The binder covered two helices of the target, a dinitrogenase iron-molybdenum cofactor protein, along with the loops that follow them and the edge of a nearby strand. This surface offered polar side chains, exposed backbone, an aspartate and a small hydrophobic patch. The binder was a helical minibinder of 79 residues.

Target sequence: MMRKRIAIPTQGTAGLDDQVEEHFGRAKHYTLIDVEDGKIVKTEVLDVPYAEHDPGDLPNWLHSQAADAVLAWGMGPRAVEFFEGLGIEVVTGAAGPVRDVVAGYINGNLKTIEWVEPEGHGQGHGHHH

Starting binder sequence: METLREFFSRRGSQEAYNQALGIHRRLRRDGPEGVRALRRRTSRFALRRYRRTLRALIEFFREQGLEEYAEILERVFFQ

Computed backbone of the complex, before any changes:
Amino acid sequence: MMRKRIAIPTQGTAGLDDQVEEHFGRAKHYTLIDVEDGKIVKTEVLDVPYAEHDPGDLPNWLHSQAADAVLAWGMGPRAVEFFEGLGIEVVTGAAGPVRDVVAGYINGNLKTIEWVEPEGHGQGHGHHH
Amino acid sequence: METLREFFSRRGSQEAYNQALGIHRRLRRDGPEGVRALRRRTSRFALRRYRRTLRALIEFFREQGLEEYAEILERVFFQ
Repeated sequence: MMRKRIAIPTQGTAGLDDQVEEHFGRAKHYTLIDVEDGKIVKTEVLDVPYAEHDPGDLPNWLHSQAADAVLAWGMGPRAVEFFEGLGIEVVTGAAGPVRDVVAGYINGNLKTIEWVEPEGHGQGHGHHH
Repeated sequence: METLREFFSRRGSQEAYNQALGIHRRLRRDGPEGVRALRRRTSRFALRRYRRTLRALIEFFREQGLEEYAEILERVFFQ
């Protein structure tokens, strides 16, 4: 039976007790969670291995960690293309406590939050300002 | 005995090694279904990009005597 490994950018290193890092490209930590049969079976916190990175670097690194999905608050369309090209599912609208986001994902209740520009001149690029 | 990292350091990029590592980890974790699922999720264009890495990884497995893994990758990605 296949496990599903999900990756979440997090504000710190507290794992399931942490908060989603809403600034996807600036996250310094990822929490990786293995789910099997609707249960969390493993949790791991990793440091992002780059001080600065190009758009493909994070997706390629998460692929190397066998991530099957990434759950983030927001993500630009170029990053989405890189993840999906590597066979990693992208779920946007993930925010708040990691434990709650994971539970929502497991139960199929995590809904894509409509993309809302915080402010500035968003033009449907999927980029946050 | 040569590691996956050593093999790819002579032949390629960090990107290629990361791709190979991701495929290998899924194969070890889930067997053939792990890599079949990956193939289903990966776009046709991106699969062409994977093909060089996959060929190198198959070569690596054969050199290490891991024929079963090599055969799984052949069936899944090159049938």

All structures and binding changes here were computed by a model, not measured.

At the start, binder helix 2 ran along target residues N60 to D68, while helix 3 lay against target G85, L86 and G87. Each trial was made on the best design so far, called the template.

Trial 1 was R39L, at a helix 3 arginine with no lasting target contact. The predicted interface was far worse than the template's, and the change was dropped. The variant could not be placed reliably on the target. No direct contact of R39 explained the loss.

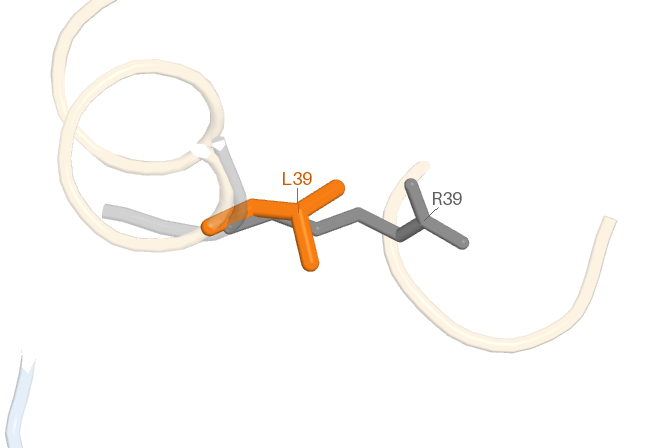
R39L overlaid on the earlier design's pose, with the old side chain gray and the new one orange; target residues, blue in close-ups, are too distant to appear. The close-ups each come from a single predicted structure, whose polar contacts are dashed; the text follows the consensus of the predictions, so the two can differ.

Trial 2 was L21S/R25T/R41I/T42L. On helix 2, L21 rested against target S64 and R25 hydrogen-bonded to that residue's backbone. On helix 3, R41 formed a salt bridge with target D68 and bonded to the backbone of target G87, while T42 grazed target E84 to G87. The computed verdict was strongly destabilizing for binding, so the template stood. No dependable binding position emerged. Losing the polar contacts of two arginines was a plausible cause, though the four changes were not separated.

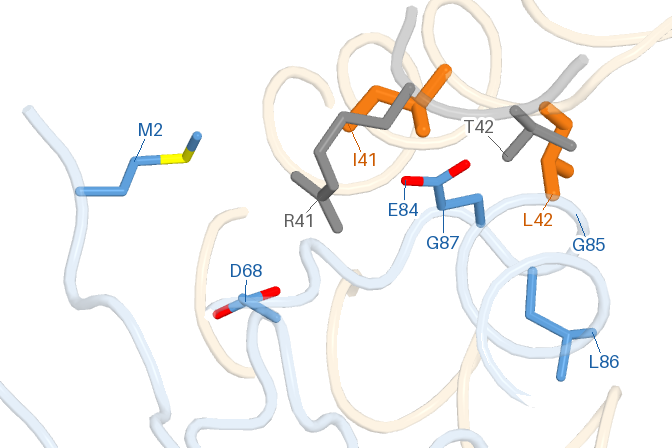
R41I and T42L with target M2, D68 and E84 to G87.

Trial 3 was V35T, at a helix 3 valine that did not consistently touch the target. The binder was predicted to suffer a large loss in affinity, and valine stayed. The variant's placement was uncertain. Threonine is close to valine in shape but carries a hydroxyl, which may have disturbed the binder's own packing; the interface contacts offered no explanation.

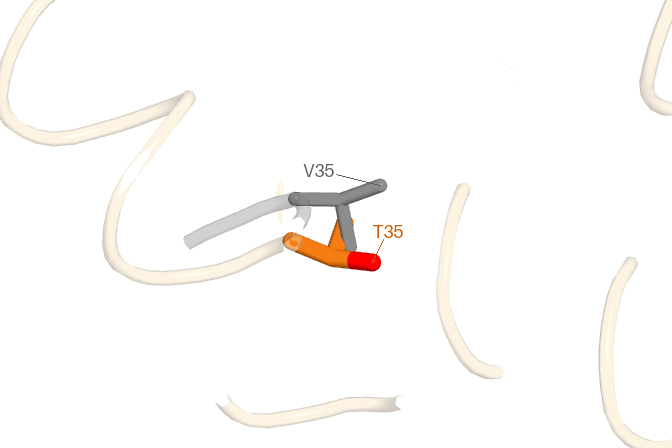
V35T overlaid on the earlier design's pose, with no target residue near enough to draw.

Trial 4 was L38F/Q64N, both on helix 3. L38 only brushed target H63, L86 and G87, and binder Q64 had no regular partner on the target. Predicted affinity was much higher, and the variant became the template. F38 packed against target H63, while binder N64 remained out of contact. Binder R25 gained packing with target Q65 and binder Y50 with target H63, although R26 lost its salt bridge to target D68. The larger aromatic side chain probably filled space that leucine had barely reached, but this trial did not exclude a contribution from Q64N.

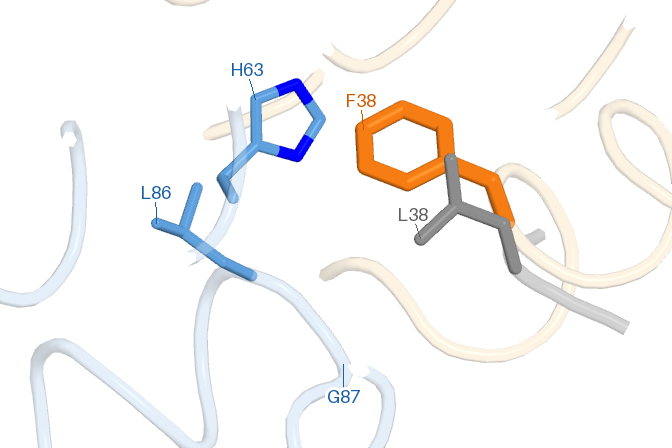
L38F with target H63, L86 and G87.

Trial 5 was E15R/G22A/R26M/A46S. E15 made a backbone hydrogen bond to target N60. R26 bonded to the side chain of target H63 and the backbone of target H63 and A67, and lay against target A66. G22 lightly touched target H63 and S64, as A46 did target G85 and L86. The modelled interface came out far worse than that of the template, which was kept. No reliable complex was obtained. Methionine cannot donate arginine's hydrogen bonds, making R26M a reasonable suspect, though the charge reversal at 15 or crowding at 22 could also have mattered.

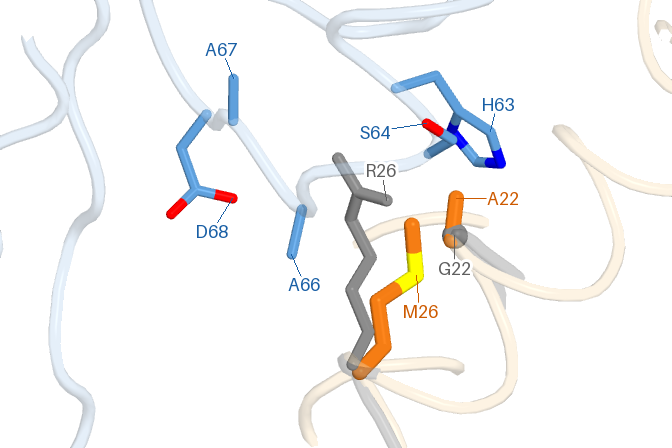
R26M and G22A overlaid on the earlier design's pose, with target H63, S64, A66, A67 and D68.

Trial 6 was Q19Y, at a helix 2 glutamine that made a backbone hydrogen bond to target H63. The change was predicted to stabilize binding and was carried forward. Y19 kept that bond and added packing against target H63 and L86. Binder T42 gained a bond to the backbone of target G85, while R25 lost its contacts with target Q65 and binder Y50 lost a bond to target H63. The gain probably came from the ring spanning the two target helices and burying more surface than glutamine had.

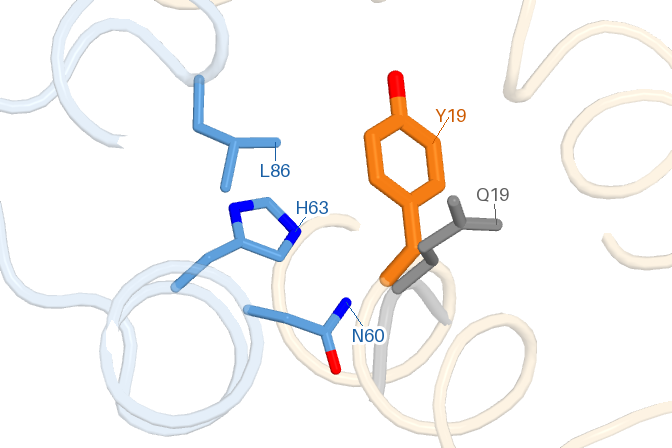
Q19Y with target N60, H63 and L86.

Trial 7 was N18D/T42S. N18 hydrogen-bonded to target N60 and nestled against it and target S64, while T42 bonded to the backbone of target G85. A large drop in affinity was predicted, and neither change was kept. D18 retained only the packing with target S64, and S42 made just glancing contact. Binder E15 also lost its backbone bond to target N60, and D30 left target M2. Aspartate lacks asparagine's amide donor, which may have undone the bonding around target N60, but the lost bond at 42 could have shared the blame.

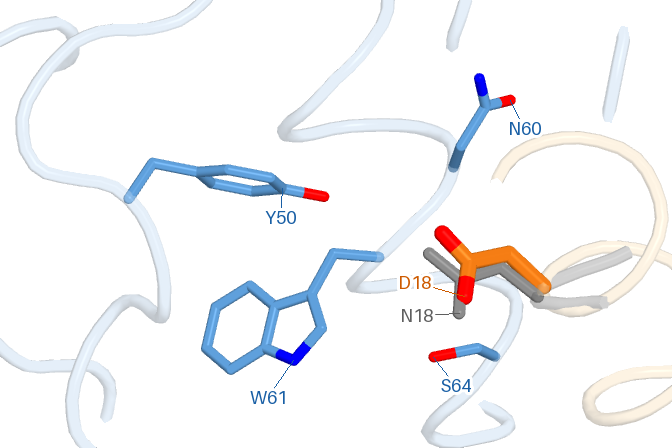
N18D with target Y50, N60, W61 and S64.

Trial 8 was N18S/R26A/R29E/R41D. N18 bonded to target N60, R26 to target H63 and A67, and R41 to the backbone of target G87. R29 bonded to the backbone of target A66 and formed a salt bridge with target D68. Computed affinity was much lower, leaving the template unchanged. The variant found no well-defined position. Removing three arginines and placing two acids near target D68 probably exchanged hydrogen bonds and attraction for repulsion.

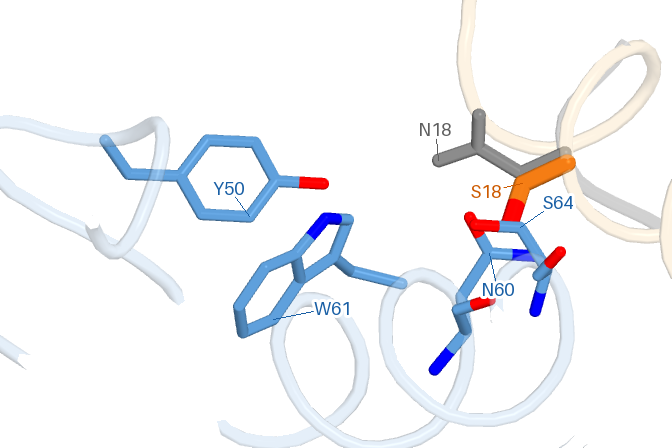
N18S overlaid on the earlier design's pose, with target Y50, N60, W61 and S64.

Trial 9 was D30Q, at a helix 2 aspartate lying against target M2. The predicted interface was worse than the template's, so aspartate stayed. Q30 kept that contact and added hydrogen bonds to target D68 and the backbone of target R3. Its neighbour R29, however, lost its hold on target A66 and D68, pairing instead with target D34, close to the positive charges of target R3 and R5. The new bonds apparently did not repay the displacement of this arginine.

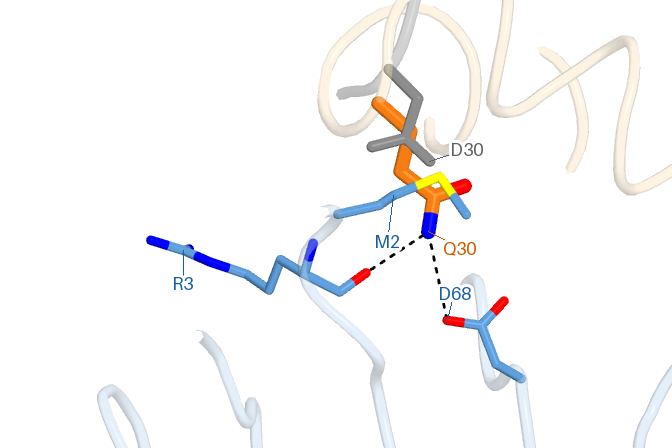
D30Q with target M2, R3 and D68.

Trial 10 was H24Y/R28E/A37P/R39L, two changes on helix 2 and two on helix 3. None of the old residues held a persistent target contact. The modelled verdict was stabilizing for binding, and all four entered the template. The new residues also stayed off the target, but the interface shifted. F38 moved from target H63 to target L86 and G87, and R26 gained packing with target H63. Y19 lost its backbone bond to that histidine, and D30 left target M2. An indirect effect on the arrangement of the helices seemed likely. R39L had been very unfavorable alone in the starting design, so its effect appeared to depend on the surrounding sequence.

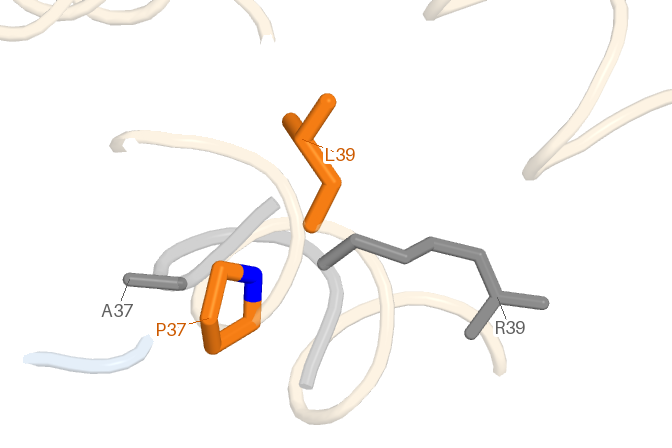
A37P and R39L, with no target residue within drawing distance.

Trial 11 was R25Y/R26E/R49F/Y50V. R25 bonded to the backbone of target S64, and R26 engaged target H63, A66 and A67. R49 lay against target F82, while binder Y50 bonded to target N60 and touched target L86. The binder was expected to lose much of its affinity, and the set was discarded. Its placement was unreliable. Glutamate at 26 could not donate hydrogen bonds to backbone carbonyls, and valine at 50 lacked tyrosine's reach and hydroxyl; either might have contributed.

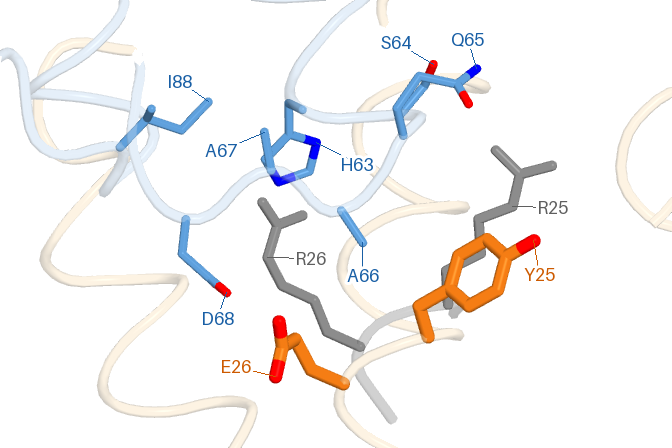
R26E and R25Y overlaid on the earlier design's pose, with target H63 to D68 and I88.

Trial 12 was Y19A/L21Q/R41H/R49L. Y19 sat against target H63 and L86, L21 against target S64 and R49 against target F82, while R41 by now only grazed target G87. Predicted affinity was far lower, and the template was retained. No trustworthy bound arrangement resulted. Removal of the ring at 19 was the likeliest cause, given its benefit in trial 6, although Y19A was not tested alone.

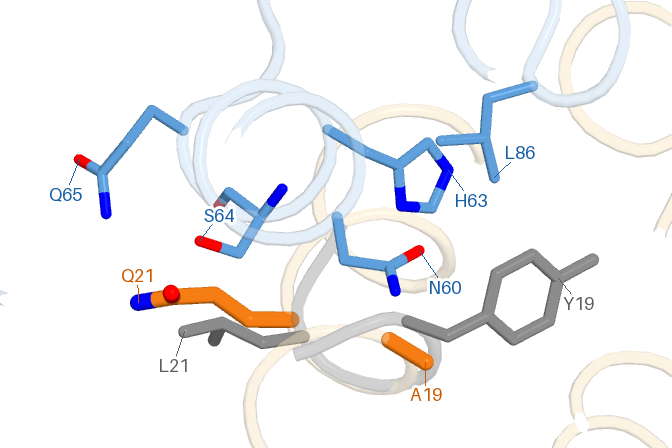
Y19A and L21Q with target N60, H63, S64, Q65 and L86.

Trial 13 was L21S, at the helix 2 leucine resting on target S64. The computed interface was about equal to the template's, and leucine was left in place. S21 scarcely reached target S64, while R25 gained packing with target Q65 and A66. The leucine contact seemed either minor or easily compensated, suggesting that L21S had not driven the loss in trial 2.

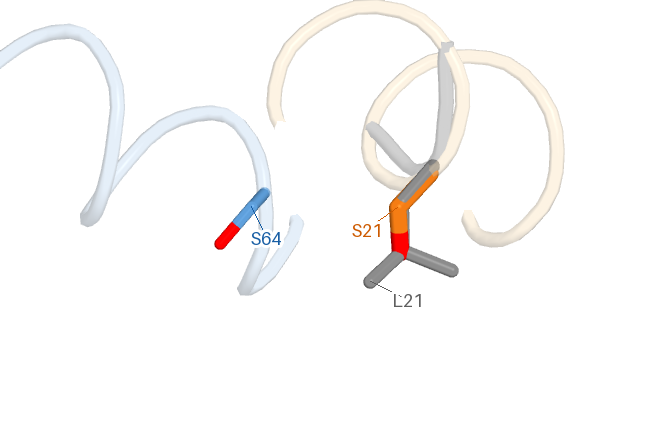
L21S with target S64.

Trial 14 was E15Y/N18H/I23P/R49Y. E15 and N18 both bonded to and packed against target N60, with N18 also touching target S64. I23 contacted target H63, and R49 target F82. The set was predicted to be strongly destabilizing for binding and was not adopted. Y15 and P23 preserved the old contacts. H18 exchanged the bond to target N60 for one to target Y50 and added packing with target W61. Y49 left the target, and R26 lost its packing with target H63. Proline may have strained helix 2, and the redirected bond at 18 may have added to the cost.

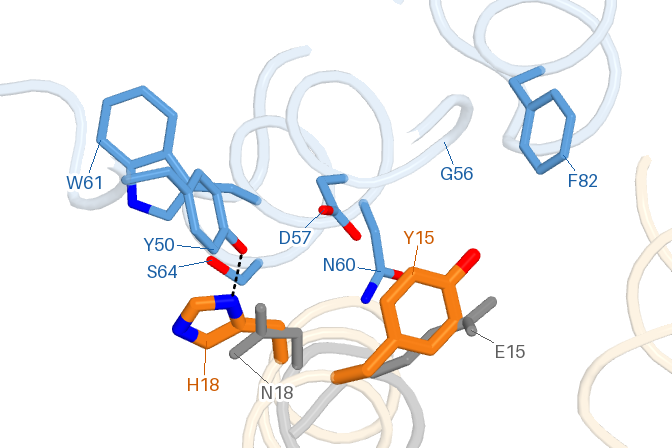
N18H and E15Y with nearby target residues, including Y50, N60, W61 and S64.

Trial 15 was R49L, at the helix 3 arginine lying against target F82. The prediction was rough parity in affinity with the template, which stayed as it was. L49 only skimmed target F82, and binder Y50 lost its packing with target L86. Both contacts therefore appeared to contribute little, which pointed to the other changes as the source of the loss in trial 12.

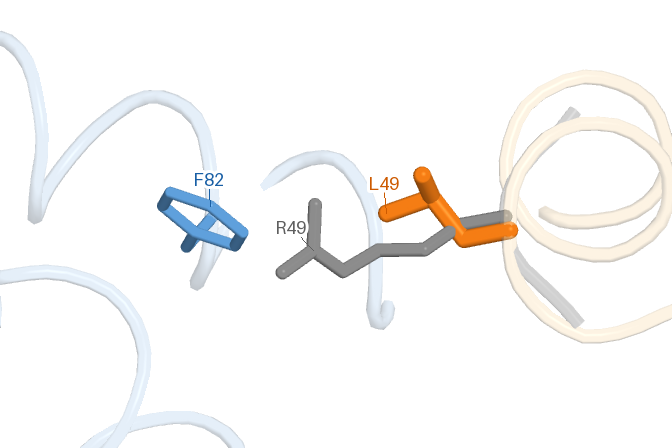
R49L with target F82.

Trial 16 was E15S/F38L. E15 packed against target N60 and made a backbone bond to it, while F38 covered target L86 and G87. Modelled affinity was much lower, and the pair was rejected. S15 kept the backbone bond and replaced the packing with another hydrogen bond to target N60. L38 reached only target G87, and binder F45 lost its packing against target F82, G85 and L86. R26 regained its salt bridge with target D68, evidently too little to compensate. Together with trial 4, this suggested that the ring at 38 helped seat helix 3 on the hydrophobic patch, though neither trial isolated it.

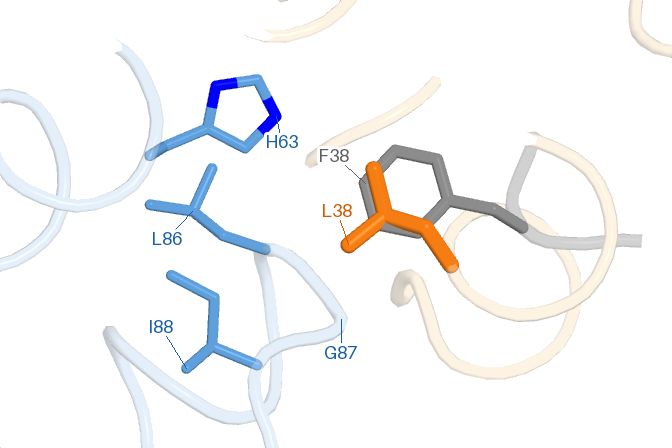
F38L with target H63, L86, G87 and I88.

Trial 17 was R25L, at the helix 2 arginine bonded to the backbone of target S64. The predicted interface roughly matched the template's, and the change was not carried forward. L25 lost the bond and only brushed target S64 and A66. That hydrogen bond seemed dispensable, perhaps because water could readily replace it.

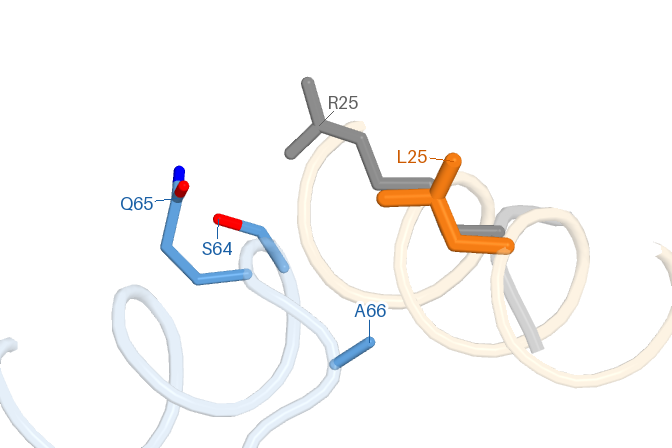
R25L with target S64, Q65 and A66.

The best design was the template from trial 10, carrying Q19Y/H24Y/R28E/A37P/L38F/R39L/Q64N. It was predicted to bind far better than the starting design, and its interface was modelled with confidence.

Final binder sequence: METLREFFSRRGSQEAYNYALGIYRRLERDGPEGVRPFLRRTSRFALRRYRRTLRALIEFFRENGLEEYAEILERVFFQ

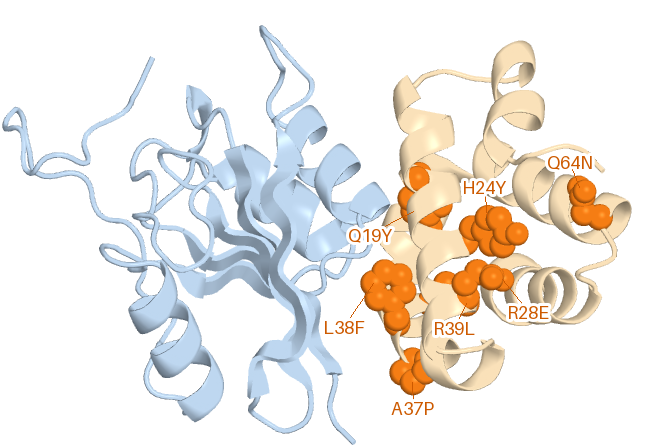
The final complex, with the target pale blue, the binder pale orange and the side chains that differ from the start shown as orange spheres.

Overall, the predictions favored aromatic side chains over target H63 and the patch from target F82 to G87. Tyrosine at binder position 19, spanning target H63 and L86, had the most direct support. Phenylalanine at 38 was backed by two paired trials, and F45 completed the packing around target L86, although it was never varied.

On the polar side, the predictions favored keeping E15 and the amide of N18 at target N60, R26 at the backbone of target H63 and A67, and R29 at target A66 and D68. Every variant replacing one of these fared far worse, though always alongside other changes. Positions 21, 25 and 49 each tolerated a single substitution that weakened its contact.

The predictions argued against shrinking the rings at 19 and 38, putting acids in place of the arginines near target D68, adding hydrogen bonds that displaced R29, and probably placing proline within helix 2. Positions off the interface also needed care: threonine at 35 was strongly disfavored, and leucine at 39 was accepted only in the company of other changes.